Nanobody mutations against a DUF6883 domain

A helix-borne tryptophan is the most distinctive residue of this site on a DUF6883 domain-containing protein from Chromatiaceae. Around it lie more helical surface, loops and a bit of strand. The binder is a 113-residue nanobody. All structures and binding effects here are computed, and only experiments could confirm them.

Target sequence: MKIPNYSNAVVEARKVADYLLSLKHPEGESKARFFLGWGFSRRRWQLLASALTKHAEENDYSAAIQGKHGTKYVVVGSISAPKGTTPPIKTIWMVDDEEEYPRLITAYPES

Starting nanobody: DVQLQASGGGSVQAGGSLRLSCVASQNLSSETEMGWYRQVPGSQRERVALIIGDVANYAGSVEGRFTISRDNAKNSIYLQMNNLKPEDSAVYYCRAFLSRIYWGQGTQVTVSS

Predicted structure:
Amino acid sequence: MKIPNYSNAVVEARKVADYLLSLKHPEGESKARFFLGWGFSRRRWQLLASALTKHAEENDYSAAIQGKHGTKYVVVGSISAPKGTTPPIKTIWMVDDEEEYPRLITAYPES
Amino acid sequence: DVQLQASGGGSVQAGGSLRLSCVASQNLSSETEMGWYRQVPGSQRERVALIIGDVANYAGSVEGRFTISRDNAKNSIYLQMNNLKPEDSAVYYCRAFLSRIYWGQGTQVTVSS
């Protein structure tokens, strides 16, 4: 089963460029090391954004965690990386109770 | 507020081609996420193609047959649809994501066998 409204999943530019691909972000640095190591770059952040959008659309969720303001969904699957590898990753999506589309919270290696 | 004007739909026999156009009412950054979605009655809208900057991605069912392109000088995106199949019949919607999602009006594509 896919996350709700998966075809409208959104990946914000700042989440990718300033968090997932930023070695200077205190909570994103370890994730950025993986994505940069797989060949993604801040200059071409659009490649990661596009790949993460496809990740939510092409994979079933493995967990749904209901919270106070909405539900978080965990999606696991491979991502096509610029260096030609297909590493498994985990993506976390939020669907707020008052919103109609999922938005990316974070992403990192699946192991 | 952004207005999106989609056009180019119509009827075609299987194997044929169509080209959809979507014009935005204002200049959008070349980095703006834009795309084409389609919907058949009783289903949710599904992604056909997205373009972010110059990076495109496609639904598996249309990859190799459809091409999304962007002309920033004309504030437009296009969807070239080749080798059309009856299962491609749907209403096609243009979409832009800025601070929120904006939709154009739909344009009907009908592919007869």
């Amino acid at each position: 089963m896919k996350i709700p409204n998966y075809s409208n999943a959104v990946v914000e530019a700042r989440k990718v460029a300033d968090y997932l691909l930023s070695l200077k972000h205190p909570e994103g640095e370890s994730k950025a090391r993986f994505f940069l190591g797989w060949g993604f770059s801040r200059r071409r952040w659009q490649l990661l954004a596009s790949a993460l959008t496809k990740h939510a659309e092409e994979n079933d969720y493995s967990a749904a965690i209901q919270g106070k303001h909405g539900t978080k969904y965990v999606v696991v699957g491979s991502i096509s990386a610029p260096k030609g590898t297909t590493p498994p990753i985990k993506t976390i999506w939020m669907v707020d109770d008052e919103e109609e589309y999922p938005r990316l919270i974070t992403a990192y290696p699946e192991s | 507020d952004v207005q999106l004007q989609a056009s180019g739909g119509g009827s075609v026999q299987a194997g044929g081609s169509l080209r959809l156009s979507c014009v935005a009412s204002q200049n959008l950054s070349s980095e703006t996420e834009m795309g084409w979605y389609r919907q058949v009655p009783g289903s949710q809208r599904e992604r056909v193609a997205l373009i972010i900057g110059d990076v495109a991605n496609y639904a598996g069912s249309v990859e190799g047959r459809f091409t999304i392109s962007r002309d920033n000088a004309k504030n437009s995106i296009y969807l070239q649809m080749n080798n059309l199949k009856p299962e491609d019949s749907a209403v096609y919607y243009c979409r832009a994501f800025l601070s929120r999602i904006y939709w154009g009006q739909g344009t009907q594509v009908t592919v007869s066998s």

Numbering is sequential along each chain rather than by an antibody scheme. Every mutation is in the nanobody, and each design is compared with the current lead, initially the starting sequence.

1. What happens with I52T, V55G and F97M together? In CDR2, Ile52 rests against target Trp45, Gln46, Ala49 and Ser50, and Val55 against target Gln46 and Leu47; Phe97 in CDR3 covers target Val10. Result: Predicted affinity decreases, and the binder cannot be placed reliably. Lost nonpolar surface in CDR2 may contribute, but no single mutation can be blamed.

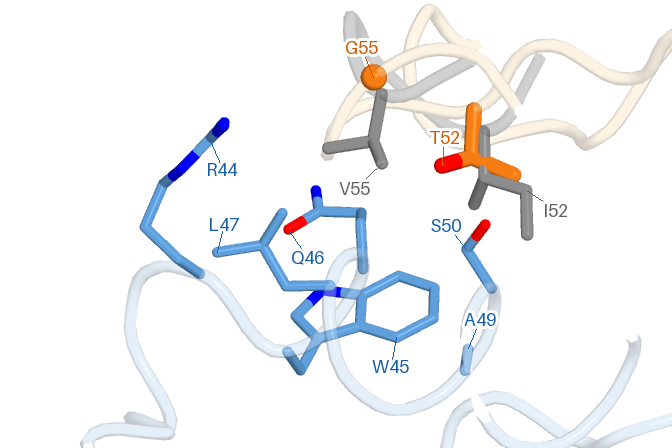
I52T and V55G are overlaid on the lead's pose near target Trp45, Gln46 and Leu47, with old side chains gray, new ones orange and target residues blue. Dashes in these pictures mark polar contacts in a single prediction; the description keeps to bonds found in a majority of the models.

2. Ile101 in CDR3 lies against target Asn8, Val10 and Tyr101. How does I101N fare? Result: The mutation decreases predicted affinity and leaves the binding geometry uncertain. A polar amide probably substitutes poorly for a hydrocarbon beside the target's valine and aromatic ring.

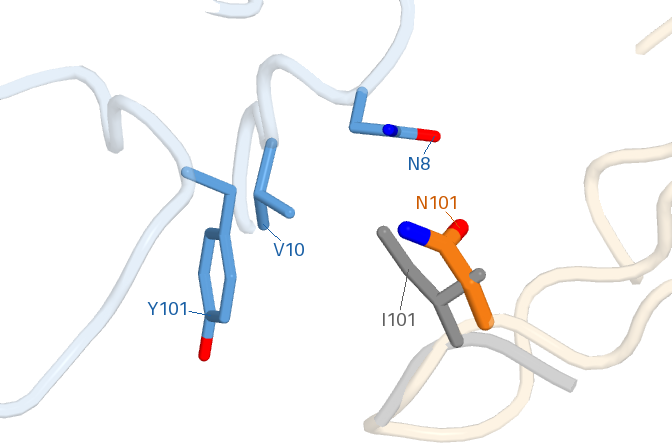
I101N is shown with target Asn8, Val10 and Tyr101.

3. What does V55S do to the binder position that meets target Gln46 and Leu47? Result: Predicted affinity decreases, with no dependable model of the complex. Serine is smaller and more polar, so it likely loses valine's close fit against the leucine.

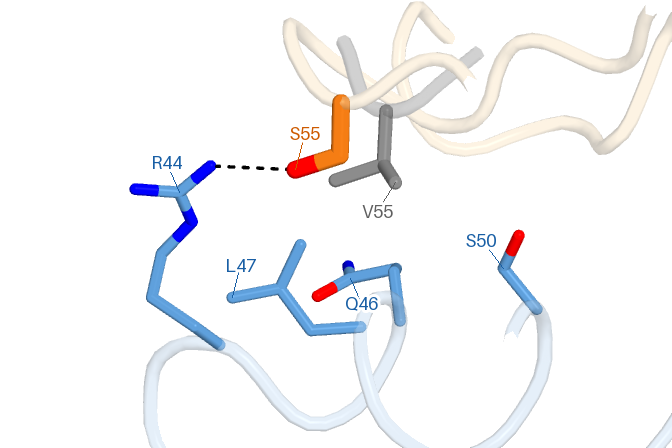
V55S appears beside target Gln46 and Leu47.

4. Glu31 in CDR1 hydrogen-bonds to target Gln46, Asp54 in CDR2 forms a salt bridge with target Arg44, and Val55 touches target Gln46 and Leu47. What follows from E31D, D54Y and V55L? Result: There is a decrease in predicted affinity, and the pose is unresolved. Tyrosine cannot keep the salt bridge, though the shorter acid or larger leucine could also be responsible.

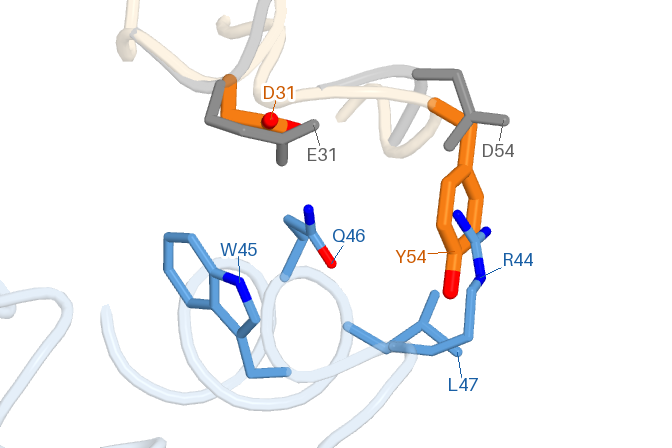
E31D and D54Y are superimposed on the lead's pose near target Arg44 and Gln46.

5. Consider E31T, D54I and F97V, which replace the binder's partners for target Gln46, Arg44 and Val10, respectively. Which way does the prediction move? Result: Predicted affinity decreases, and no trustworthy arrangement emerges. The charge pair is again removed and CDR3 gives up a ring; either might matter, as might the change at binder position 31.

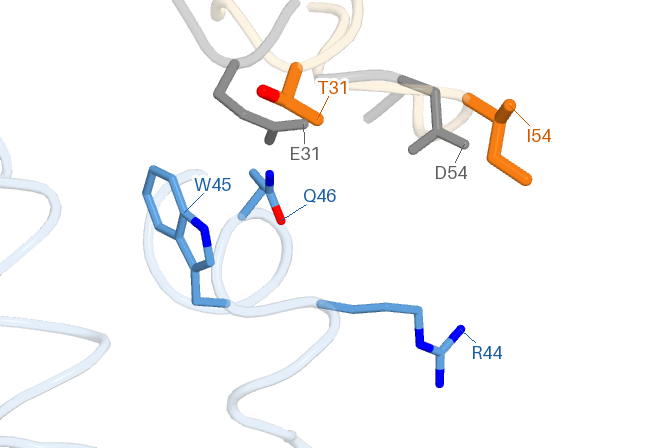
E31T and D54I are drawn with target Arg44, Trp45 and Gln46.

6. Ala56 in CDR2 has no lasting target contact. In CDR3, Arg95 brushes target Ser7 and Asn8, while Ile101 meets target Asn8, Val10 and Tyr101. What comes of A56Y, R95P and I101L? Result: The combination decreases predicted affinity, and its placement is doubtful. Proline may disturb the backbone at the base of CDR3, but its effect is not isolated.

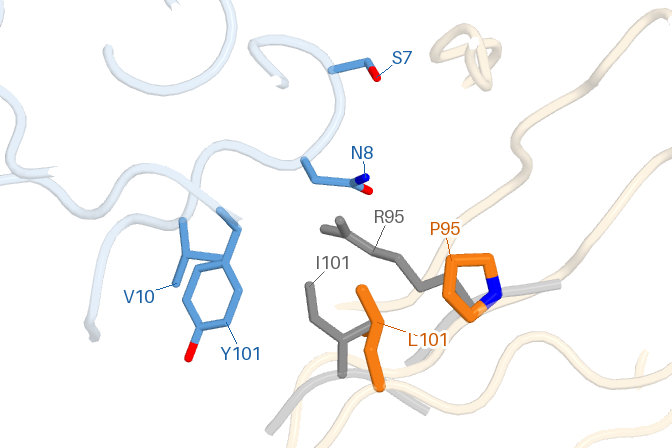
I101L and R95P are laid onto the lead's pose by target Ser7, Asn8, Val10 and Tyr101.

7. Leu50 in CDR2 sits against target Thr53, in a helix. What is the effect of L50F? Result: Predicted affinity decreases, without a reliable pose. Both side chains are hydrophobic, so the rigid ring's size or shape is the likelier problem.

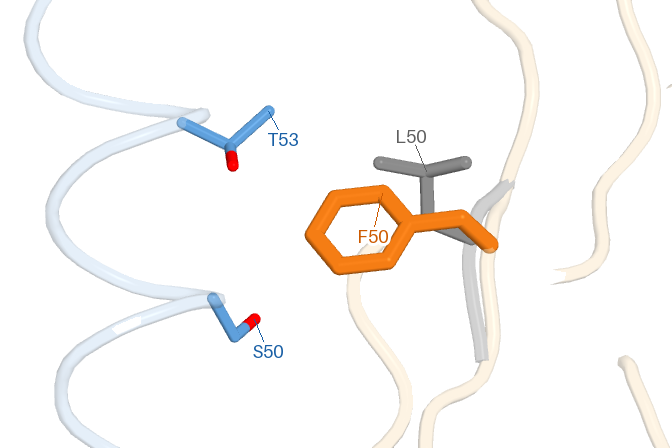
L50F is overlaid on the lead's pose beside target Ser50 and Thr53.

8. How does I52P affect the binder, given that Ile52 spans target Trp45, Gln46, Ala49 and Ser50? Result: A decrease in predicted affinity follows, and the model cannot settle on a complex. Proline probably covers less of this helical surface and may also reshape CDR2.

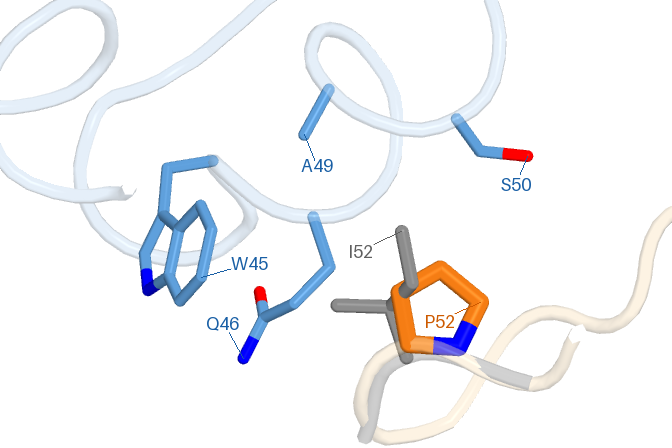
I52P is set onto the lead's pose against target Trp45, Gln46, Ala49 and Ser50.

9. Glu31, Ile52 and Val55 all contact target Gln46, the latter pair also touching its helical neighbors. What if E31I, I52P and V55A are combined? Result: Predicted affinity decreases, and the orientation is unclear. I52P is unfavorable alone, so this design says little about the other mutations.

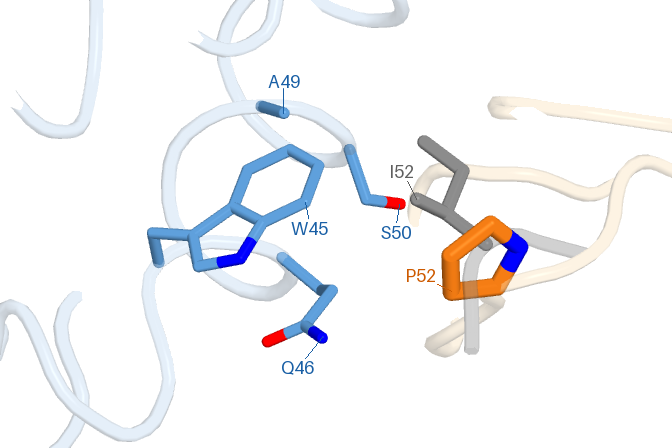
I52P is superimposed on the lead's pose near target Trp45, Gln46, Ala49 and Ser50.

10. Arg95 makes only glancing contact with the target loop at Ser7 and Asn8. Where does R95H lead? Result: Histidine decreases predicted affinity and yields no credible pose. The light contact hardly explains this, although arginine's reach or positive charge may matter.

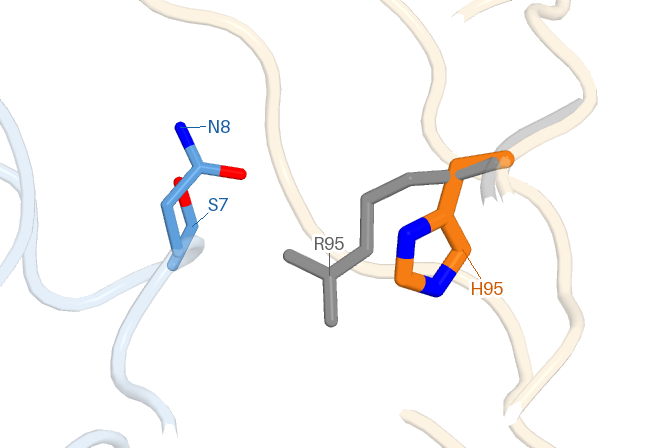
R95H is overlaid on the lead's pose next to target Ser7 and Asn8.

11. And R95N, at the same binder position beside target Ser7 and Asn8? Result: Predicted affinity decreases here too, with the complex poorly defined. Like histidine, asparagine is shorter than arginine and lacks a dependable positive charge, suggesting that polarity alone is not enough.

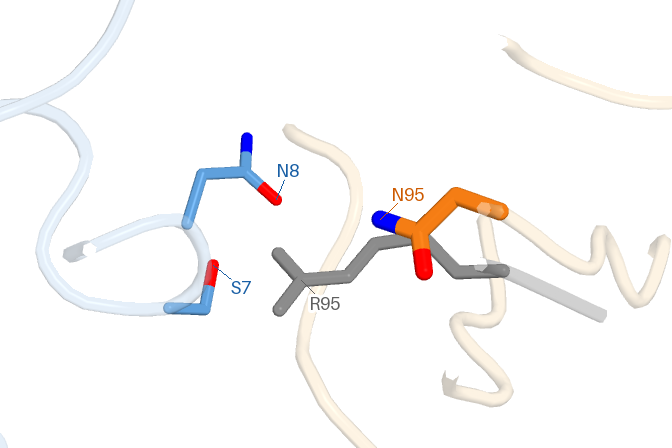
R95N is shown with target Ser7 and Asn8.

12. Tyr58 in CDR2 just grazes target Lys54. What does Y58M do? Result: Predicted affinity increases, and this design becomes the current lead. Met58 makes no persistent target contact, and the binder's framework Arg47 loses its close packing against target Glu57. The contacts do not explain the gain.

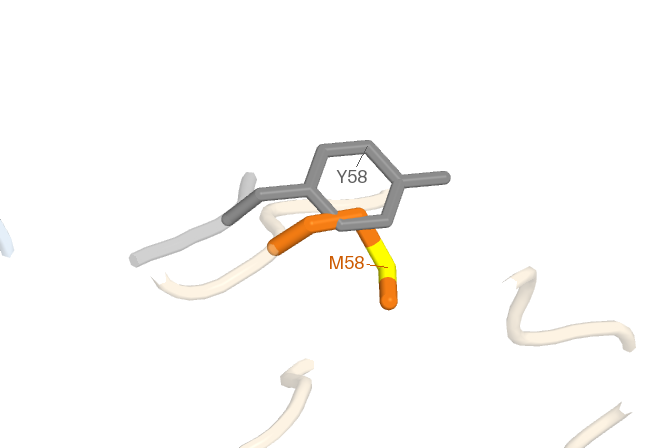
Y58M is shown with no target residue near enough to draw.

13. In the current lead, Asn57 in CDR2 hydrogen-bonds to target Ser50 and leans on target Lys54. Arg95 now hydrogen-bonds to target Asn8, and Phe97 touches target Val10 and Glu12. How do N57L, R95K and F97Y fare? Result: Together they increase predicted affinity, and all join Y58M in the current lead. Leu57 lies against target Thr53 and Lys54, while Lys95 only skims target Asn8. Tyr97 contacts target Val10 and Tyr101 and hydrogen-bonds to target Glu12, and binder Ile101 gains contact with target Asn8. Added nonpolar contact and the tyrosine hydroxyl may outweigh the lost hydrogen bonds, but credit cannot be divided.

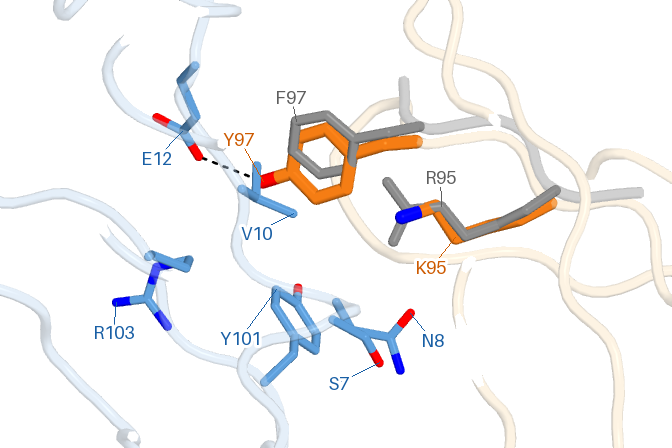
F97Y and R95K appear with target Asn8, Val10, Glu12 and Tyr101.

14. Leu57 rests on target Thr53 and Lys54, Tyr97 engages target Val10, Glu12 and Tyr101, and Ile101 meets target Asn8 and Tyr101. What happens with L57F, Y97Q and I101T? Result: Predicted affinity decreases sharply, and the binder has no convincing placement. CDR3 loses hydrophobic surface while CDR2 gains bulk, and either could contribute.

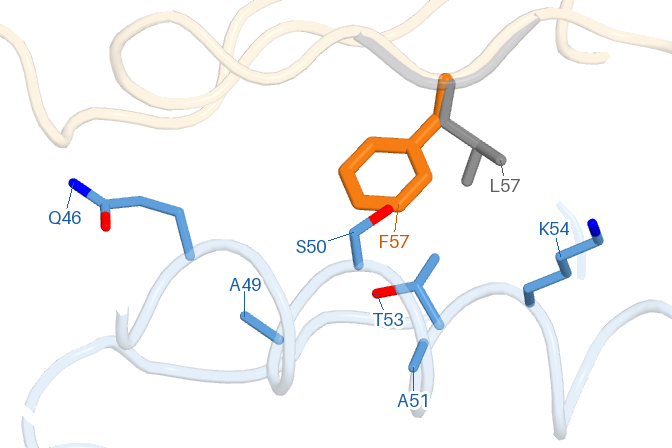
L57F is laid onto the lead's pose near target Ser50, Thr53 and Lys54.

15. Leu50 now touches target Thr53 only lightly, Leu57 contacts target Thr53 and Lys54, and Tyr97 contacts target Val10, Glu12 and Tyr101. What do L50D, L57R and Y97E bring? Result: The decrease in predicted affinity is large, and the pose is indeterminate. Arg57 could be repelled by target Lys54 and Glu97 by target Glu12, while Asp50 may be costly to shield from water. None is tested separately.

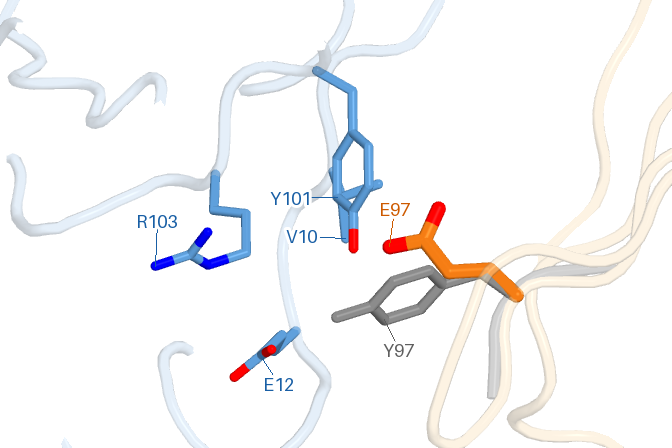
Y97E is overlaid on the lead's pose by target Val10, Glu12, Tyr101 and Arg103.

16. Glu33 in CDR1 sits at the edge of contact with target Ala9, Val10 and Val11. What is the effect of E33Q? Result: Predicted affinity increases greatly, making this the current lead. Gln33 hydrogen-bonds to the backbone of target Val11, binder Glu31 settles against target Ala13, and binder Leu50 regains firm contact with target Thr53. The amide can donate a hydrogen bond, unlike the carboxylate, and removing a negative charge near target Glu12 may also help.

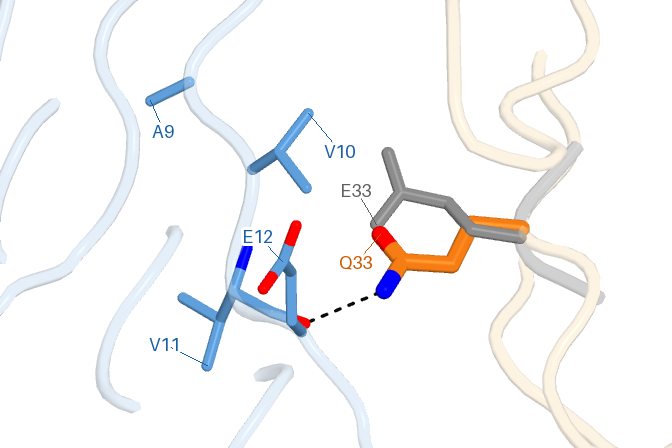
E33Q is drawn beside target Ala9, Val10, Val11 and Glu12.

The best design overall carries E33Q, N57L, Y58M, R95K and F97Y. Its predicted affinity is far above that of the start, and its interface is modelled with confidence.

Final nanobody: DVQLQASGGGSVQAGGSLRLSCVASQNLSSETQMGWYRQVPGSQRERVALIIGDVALMAGSVEGRFTISRDNAKNSIYLQMNNLKPEDSAVYYCKAYLSRIYWGQGTQVTVSS

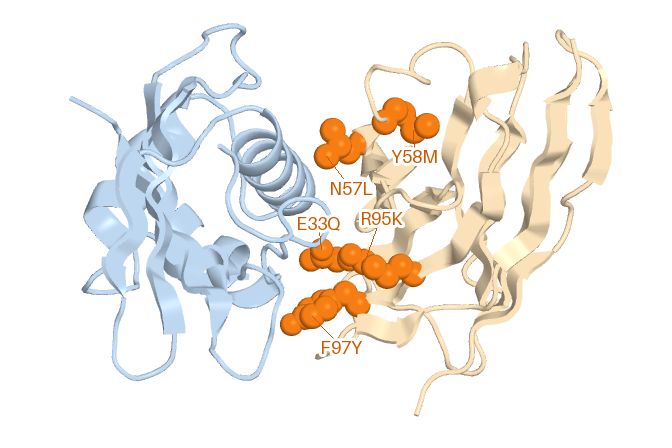
The whole final complex shows the target in pale blue, the binder in pale orange and side chains that differ from the start as orange spheres.

Along the target's helical surface, the predictions favor aliphatic binder side chains: Leu50 against Thr53, Ile52 against Trp45, Gln46 and Ala49, Val55 against Gln46 and Leu47, and Leu57 against Thr53 and Lys54. Salt bridges flank them, from binder Asp54 to target Arg44 and binder Arg47 to target Glu57. Binder Met58 is also favored, for unclear reasons.

At the target's loops, the predictions favor a neutral amide at binder position 33 for the Val11 backbone, a tyrosine at 97 for Val10, Glu12 and Tyr101, and isoleucine at 101 for Asn8 and Tyr101. A long, basic side chain seems to suit binder position 95, where lysine hydrogen-bonds to target Asn8 in the final model, and framework Tyr37 holds target Ser7 and Asn8. Support for Asp54, Leu57, Lys95 and Tyr97 comes only from combined mutations.

The predictions argue against phenylalanine at binder position 50, proline at 52, serine at 55, histidine or asparagine at 95 and asparagine at 101. More tentatively, they disfavor losing the acid at 54 or putting charges at 50, 57 and 97.